A nanobody against an HxlR-type helix-turn-helix protein

The nanobody covers a mostly helical surface on its target, an HTH hxlR-type domain-containing protein from Bacteroidota. One helix offers hydrophobic side chains bordered by polar and acidic ones, and beside it lie the end of another helix, a loop and a short stretch of strand. All structures and binding outcomes here are computed, not measured.

Target sequence: MENQDLKSEKKFKEYFNLANSSRNFSCPVRDVVAHVSDKWSLLVVYALAGDGTLRFNELKSKIGDVSQRMLTVTVRKLEQDGLVKRTIYPEVPPRVEYQLTSLGMELLNKLVPLIDWAQENSNLIISSRKKAAK

Starting nanobody: QVQLVESGGGLVQPGRSLRLSCAASGYTIRLLAMAWYRQAPGKQRELVASITNRGSTDYADSVKGRFTISRDNGKNTVYLQMNSLKPEDTAVYYCNVRNTDYWGQGTQVTVSS

Co-folded model of the target and the binder:
Amino acid sequence: MENQDLKSEKKFKEYFNLANSSRNFSCPVRDVVAHVSDKWSLLVVYALAGDGTLRFNELKSKIGDVSQRMLTVTVRKLEQDGLVKRTIYPEVPPRVEYQLTSLGMELLNKLVPLIDWAQENSNLIISSRKKAAK
Amino acid sequence: QVQLVESGGGLVQPGRSLRLSCAASGYTIRLLAMAWYRQAPGKQRELVASITNRGSTDYADSVKGRFTISRDNGKNTVYLQMNSLKPEDTAVYYCNVRNTDYWGQGTQVTVSS
């Protein structure tokens, strides 16, 4: 008798609706996951968690290889989703700072196991990738 | 949710030391910037010390050289070592996930002869 974790398998199918695509056009779980799981969104969340509050150029420097345009799009998206808070201080020129919201901190907490897995397996995964490249 | 529990406060004489602990639960602090704040009677809460996820620290001028913030991610705990305590350090001390509304309930430190 295969008594695997049937709850996990059923939950996964429910979240992603792999068998019934017509009802899933408005599935909020798929929309949210897709919207926040890109490389730049995750790196912004990570950087703000680690330093607390950063200005745009500080954030860009912490991430490294992101363009200004891509970072602008990313922080705007995260702000619209309620994961990042943008604060403007009325100085000359205006000082703009970014920080995680409570919801952004909760997202980070759910990412910790994934980050740990990646750290533990990075050498294995990178070695496999190099072997396949030629 | 994050829960932060401070401990280690008490009544001490000037010139003595205390070590505060902040134990976090429901959340790993390993990736987070953490801070200690304090609030004396009749005053606003002020930043005392902060530490980034990588261990970089910053201190208020009034405590620089006397206080040391540290973290032990394996114990999910942040510490504040307070040396050479002065009556002016008397306050409730709060642990905080930096720049968030996640606060502990505080621990009282009283420095008096």

Numbering is sequential along each chain and follows no antibody scheme. At the start, CDR1 spans both target helices, CDR2 sits by target Gly50, and CDR3 reaches the loop, the strand and target Met105. Each design is made from the best so far, called the incumbent.

Leu32Ile, compared with the starting nanobody, is predicted to enhance affinity. This CDR1 residue rests against target Met105 in both forms, while neighbouring binder Leu31 loses its contact with target Leu108. Isoleucine stays hydrophobic but branches closer to the backbone; the contacts do not explain the gain. This design becomes the incumbent.

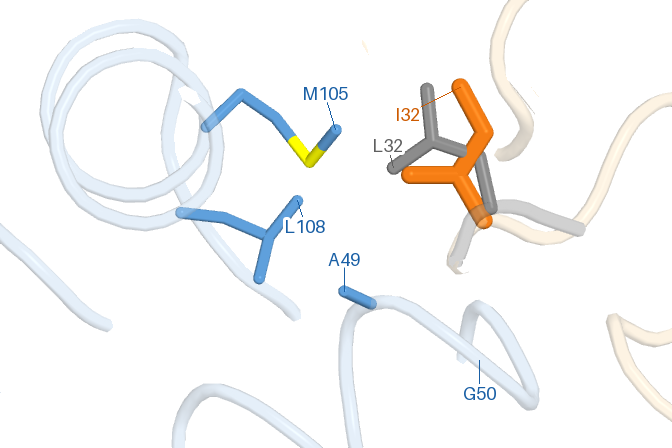
Leu32Ile near target Met105 and Leu108, with the old side chain gray, the new one orange and target residues blue. In every panel, a dashed line is a polar contact in that particular model; the text goes by what most predictions agree on, which may be fewer bonds.

The Leu31Met + Thr52His + Arg98Thr design is set against the incumbent, and its predicted binding is inferior. Binder Met31 trades target Tyr46 for Val112 and Ile115, His52 in CDR2 adds a hydrogen bond to the backbone of target Asp51, and CDR3 position 98 remains peripheral. The new contacts bring no net benefit, and no single change can be blamed. The incumbent stays.

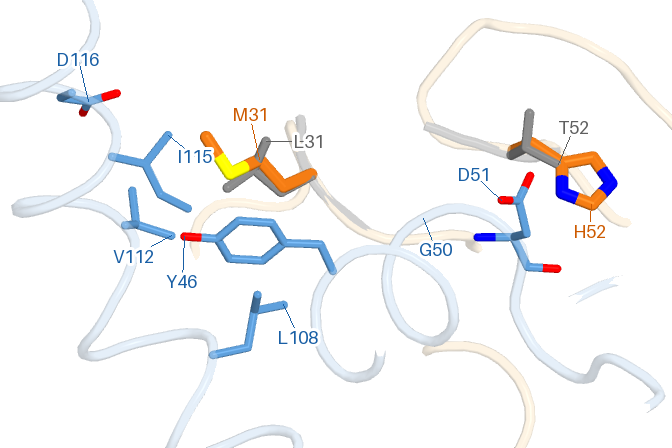
Leu31Met and Thr52His with target Tyr46, Asp51, Val112 and Ile115.

Modelled binding under Leu31Gly is severely impaired. Leucine lies against target Tyr46 and makes a backbone hydrogen bond with target Gly50, whereas the glycine design cannot be placed reliably. Removing the side chain probably costs hydrophobic contact and loosens CDR1. The change is dropped.

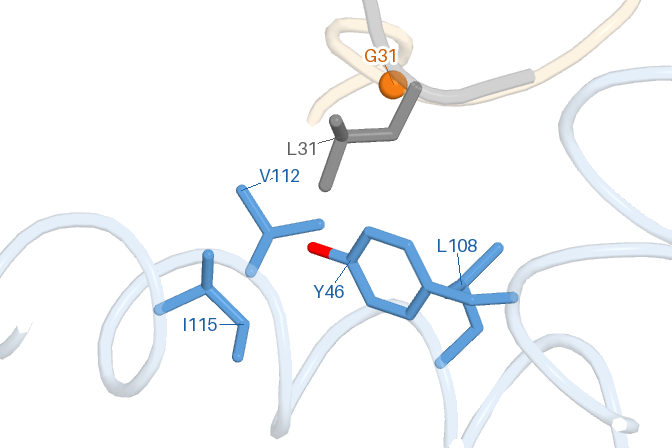
Leu31Gly with target Tyr46, Leu108, Val112 and Ile115.

Arg30Leu + Ile32Glu gives a large loss in predicted affinity and is discarded. No dependable model of the complex emerges. One change removes the positive charge that pairs with target Asp116, and the other puts a carboxylate where isoleucine meets the hydrophobic target Met105. Either could account for the loss.

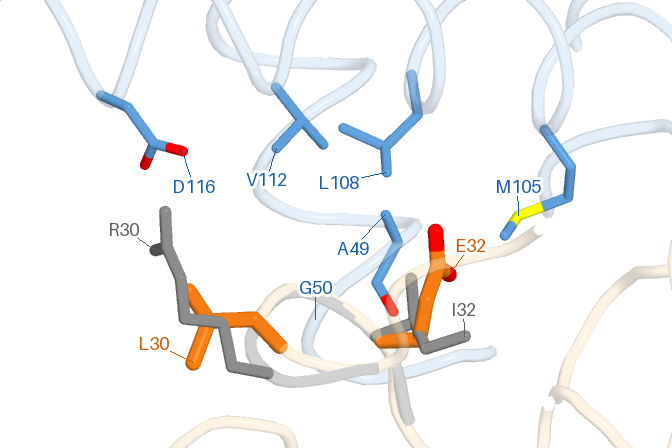
Arg30Leu + Ile32Glu laid onto the earlier design's pose, near target Met105, Leu108 and Asp116.

Arg30Lys + Asn53Ser, compared with the incumbent, is predicted to preserve affinity. Lysine keeps the salt bridge to target Asp116, and serine in CDR2 keeps the contact and backbone hydrogen bond with target Gly50, which plausibly explains the tie. Binder Thr28 gains a backbone hydrogen bond to target Asn109 without evident benefit. Neither change is carried forward.

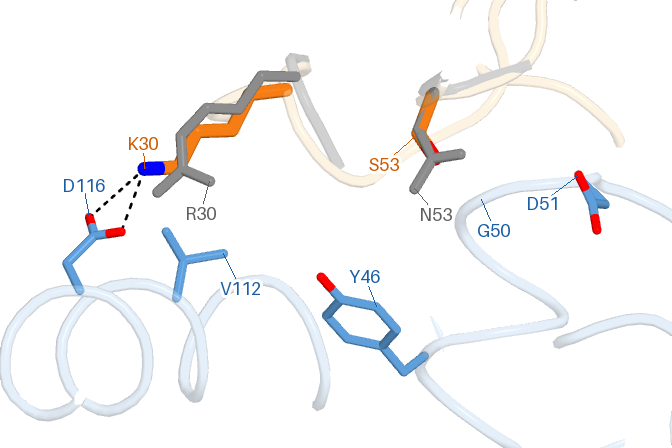
Arg30Lys + Asn53Ser with target Tyr46, Gly50 and Asp116.

Set against the incumbent, Leu31Tyr + Arg98Ser shows superior predicted binding. Tyrosine retains the contacts with target Tyr46 and Gly50, extends across target Val112 and Ile115, and hydrogen bonds to target Asp116 and Gln119. A ring tipped with a hydroxyl suits such a hydrophobic patch with a polar rim. Binder Ser98 only grazes target Gly52 and Gln99. Elsewhere, binder Ile32 reaches target Leu108 and the Gly26 backbone bonds to target Asn109, while binder Asn99 eases off target Gln99. The contacts point to the tyrosine, but the two changes are not separated. Both enter the incumbent.

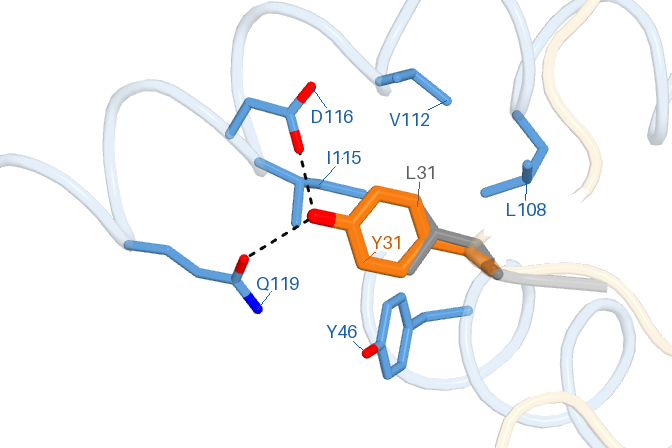
Leu31Tyr with target Tyr46, Val112, Ile115, Asp116 and Gln119.

Computed binding under Ser98Ala is preserved. Alanine settles against target Ala49, and binder Tyr102 picks up target Met105. Serine makes little contact in this incumbent, so its hydroxyl seems dispensable here. With no gain, Ser98 stays.

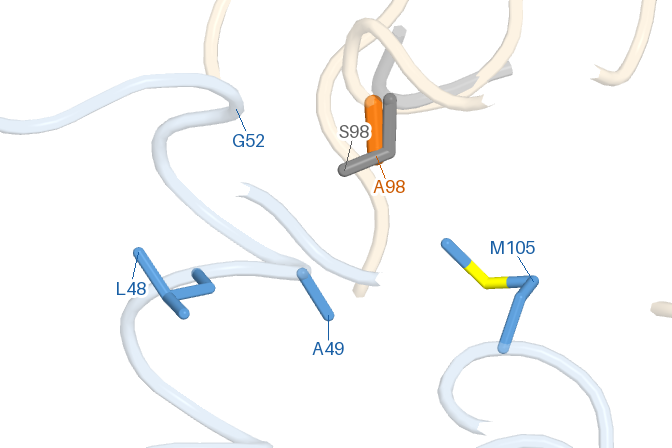
Ser98Ala with target Leu48, Ala49, Gly52 and Met105.

Arg30Lys alone gives parity in predicted affinity. The salt bridge with target Asp116 persists, suggesting that either long, positive side chain serves. Binder Tyr31 loses its packing against that aspartate, while binder Tyr102 gains contact with target Met105. The incumbent keeps arginine.

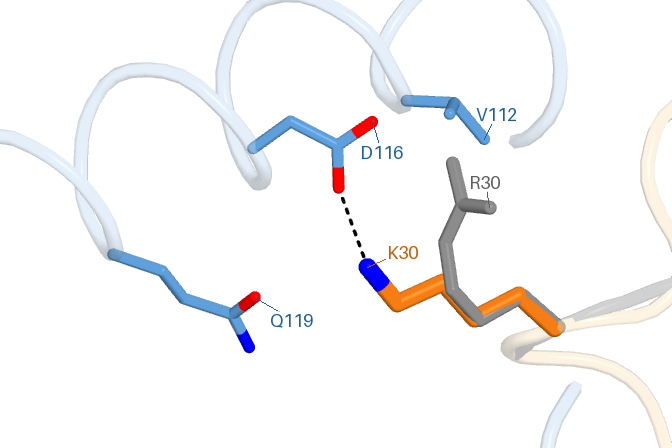
Arg30Lys with target Val112, Asp116 and Gln119.

Gly26Gln + Asn99Ala + Thr100Gly, compared with the incumbent, is predicted to enhance affinity. The old CDR3 residues only skim the target strand. Now binder Ala99 sits against target Leu100, and binder Gly100 forms a backbone-to-backbone hydrogen bond with it, perhaps because smaller residues let the loop approach. In CDR1, Gln26 gives up the backbone bond to target Asn109, but Tyr27 gains contact with target Met105 and Glu106. Binder Asn53 also adds a hydrogen bond to target Tyr46. The three changes share the credit and form the new incumbent.

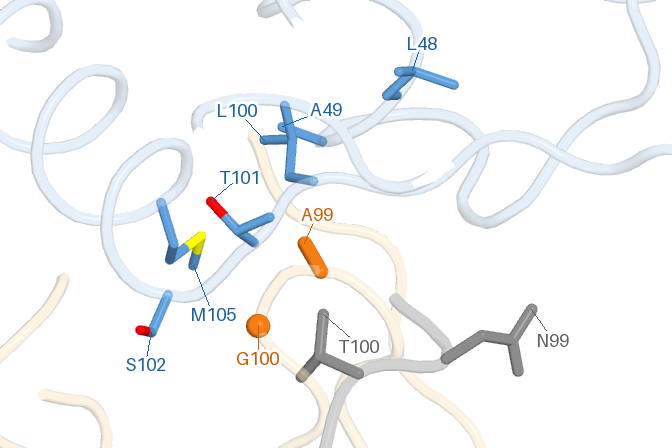
Asn99Ala and Thr100Gly near target Leu100, Thr101 and Ser102, with the old binder laid onto the new pose.

The Tyr31Arg design is set against this incumbent, and its predicted binding is far inferior. The nanobody has no trustworthy placement. Although target Asp116 offers a nearby negative charge, a flexible, charged side chain is probably a poor substitute for a ring lying among target Tyr46, Val112 and Ile115. Tyrosine stays.

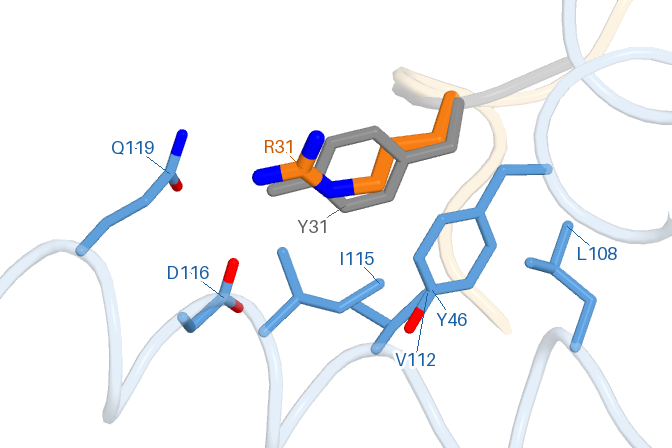
Tyr31Arg with target Tyr46, Val112, Ile115 and Asp116.

Modelled binding under the reversion Gly100Thr is impaired. The backbone bond with target Leu100 disappears, and threonine merely brushes target Ser102. Hydrogen bonds from binder Asn53 to target Tyr46 and from binder Ser98 to the target Thr53 backbone go too. This isolates a contribution from glycine, whose small size or backbone freedom likely permits pairing with the strand. Glycine is retained.

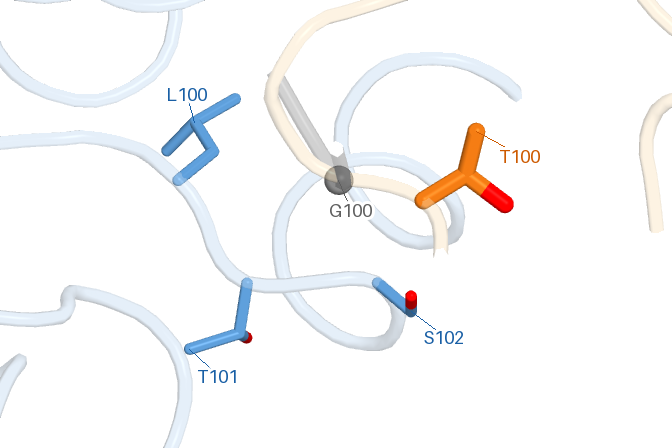
Gly100Thr with target Leu100, Thr101 and Ser102.

Tyr27Ser brings a loss in predicted affinity. The CDR1 tyrosine lies along target Met105, Glu106 and Asn109, whereas serine offers only a hydrogen bond to Asn109. Binder Asn53 also loses its bond to target Tyr46. A small polar contact apparently cannot replace the ring's broad cover of the helix, and the incumbent stands.

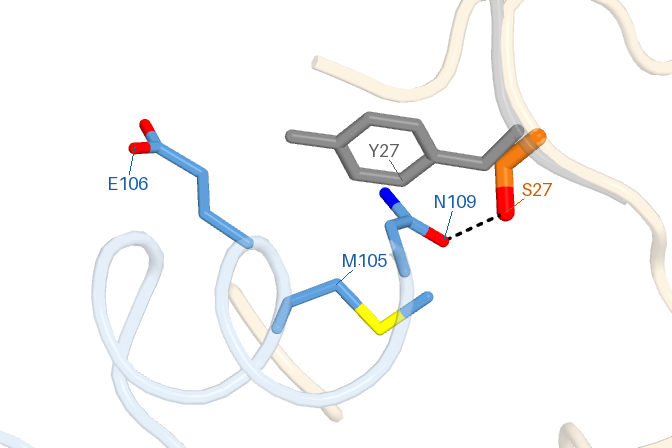
Tyr27Ser with target Met105, Glu106 and Asn109.

Thr28Asp + Ala33Leu + Ala99Tyr, compared with the incumbent, is predicted to reduce affinity sharply. Binder Asp28 still touches target Val112 but brings a negative charge close to target Asp116. Binder Leu33 keeps its backbone bond with target Ala49 and extends to Gly52, while binder Tyr99 leaves target Leu100 for Gly52 and Thr53. Binder Tyr27 and Tyr31 both lose some packing. Charge repulsion and added bulk at the target loop may each contribute. None of the changes is kept.

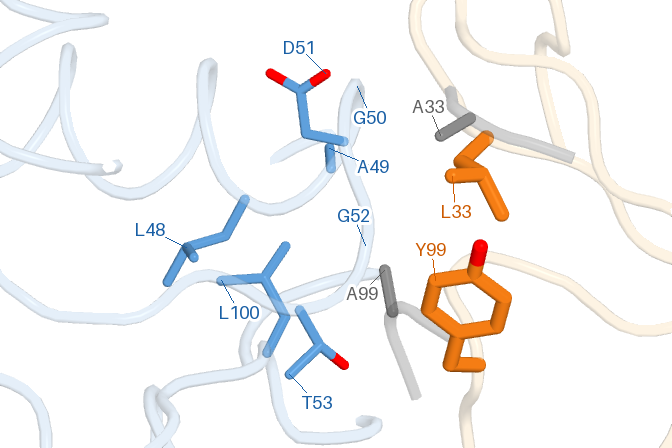
Ala33Leu and Ala99Tyr with target Asp51, Gly52, Thr53 and Leu100.

Set against the incumbent, Ala33His + Val97Trp + Ser98Gly has far inferior predicted binding. Histidine spreads over target Gly50, Asp51 and Gly52, and tryptophan in CDR3 leans on target Met105. Glycine, however, lacks the hydrogen bonds that Ser98 makes to target Thr53 and Gln99 in this incumbent. Binder Tyr27 also loses target Met105, and binder Tyr31 its packing against target Gln119. The larger side chains may displace better contacts, though the causes cannot be separated. The design is set aside.

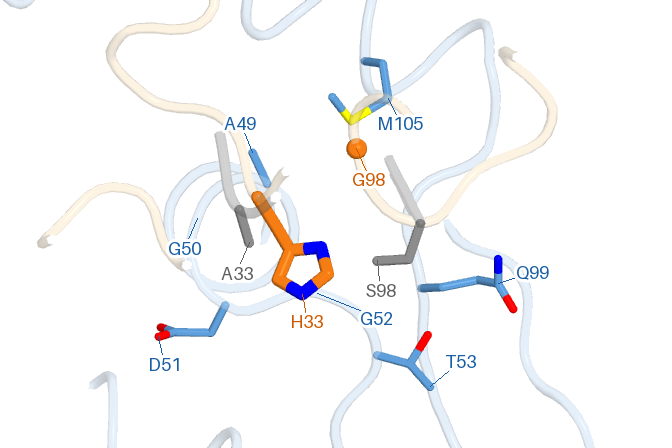
Ala33His and Ser98Gly with target Gly50, Asp51, Gly52, Thr53 and Gln99.

Computed binding under Arg30Ile + Asn53Pro is greatly impaired. Isoleucine loses the salt bridge to target Asp116 and finds no lasting partner. Proline still touches target Gly50, but the hydrogen bonds to that residue and to target Tyr46 vanish, consistent with its lack of a backbone NH or polar side chain. Either loss could matter, and neither change is adopted.

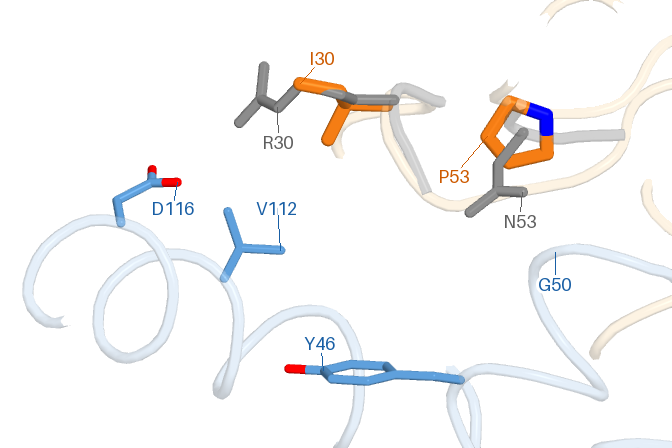
Arg30Ile + Asn53Pro with target Tyr46, Gly50, Val112 and Asp116.

Tyr27His + Arg30Pro + Ser98Arg leads to a large loss in predicted affinity. Histidine gives up the tyrosine's hold on the helix and only grazes target Val112. Proline cannot form the salt bridge to target Asp116, and arginine lies against target Gly52 without serine's bonds to Thr53. Binder Thr28 and Tyr31 lose contacts too, suggesting a wider disturbance of CDR1. The incumbent is unchanged.

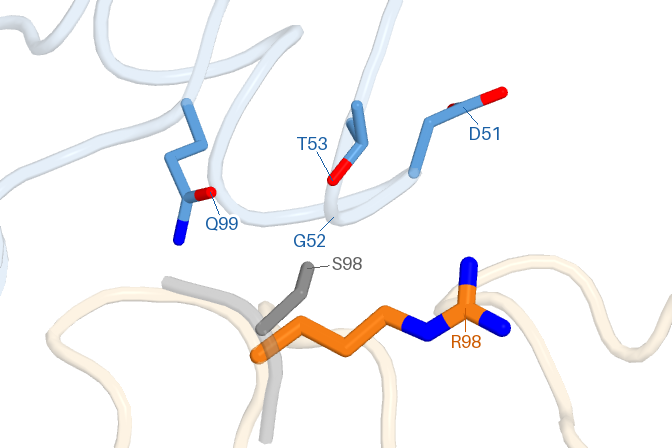
Ser98Arg with target Asp51, Gly52, Thr53 and Gln99.

Ile32Pro + Gly100Gln + Asp101Asn, compared with the incumbent, is predicted to reduce affinity greatly. No reliable complex is obtained, so any explanation rests on the old contacts. Proline may distort CDR1 where isoleucine meets target Met105 and Leu108, and glutamine replaces the glycine that pairs with target Leu100. Binder Asp101 has only marginal contact with target Gln99 to lose. The changes are rejected.

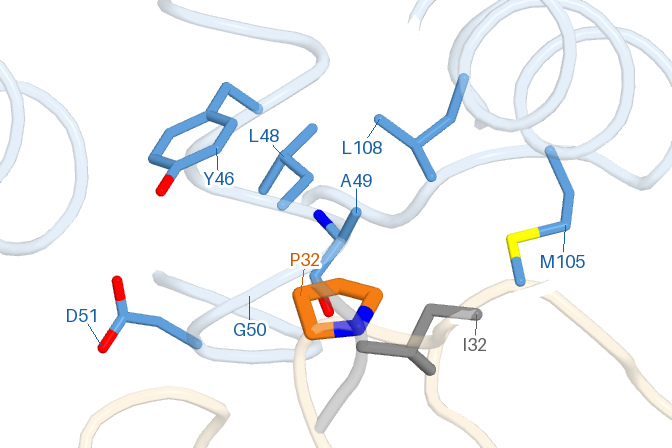
Ile32Pro laid onto the earlier design's pose, near target Ala49, Gly50, Met105 and Leu108.

The best design overall carries Gly26Gln + Leu31Tyr + Leu32Ile + Arg98Ser + Asn99Ala + Thr100Gly. It is predicted to bind far better than the starting nanobody, and its interface is modelled with confidence.

Final nanobody: QVQLVESGGGLVQPGRSLRLSCAASQYTIRYIAMAWYRQAPGKQRELVASITNRGSTDYADSVKGRFTISRDNGKNTVYLQMNSLKPEDTAVYYCNVSAGDYWGQGTQVTVSS

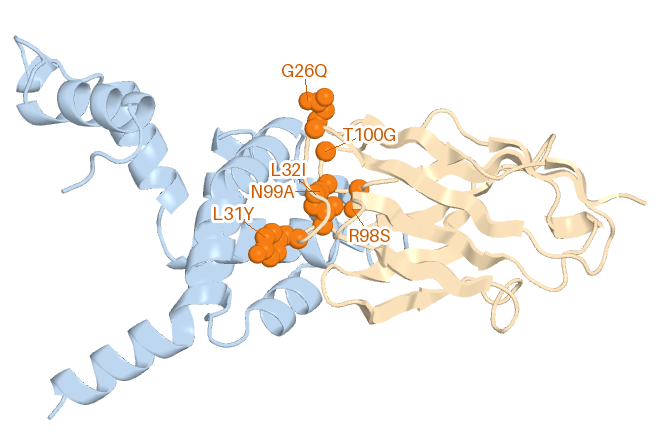
The whole final complex, with the target pale blue, the binder pale orange and side chains that differ from the start as orange spheres.

The predictions favor a binder whose CDR1 covers the target's hydrophobic helix face. That means tyrosine at binder position 31, reaching from target Tyr46 to Asp116 and Gln119, another tyrosine at 27 along target Met105 to Asn109, and isoleucine at 32 against target Met105 and Leu108. Binder position 30 is best kept positive, as arginine or lysine, opposite target Asp116. Every design lacking that charge fares far worse, although each carries other changes.

Around the target loop and strand, the predictions favor small residues and backbone hydrogen bonds: binder Ala33 with target Ala49, binder Asn53 with target Gly50 (serine is tolerated in an earlier background), and a compact CDR3 run of Ser98, Ala99 and Gly100 along target Thr53, Gln99 and Leu100. Single changes argue against glycine or arginine at binder position 31, serine at 27 and threonine at 100. Combined changes suggest, less firmly, avoiding acidic residues at 28 and 32, bulk at 33 and 97 to 99, and proline at 30, 32 and 53.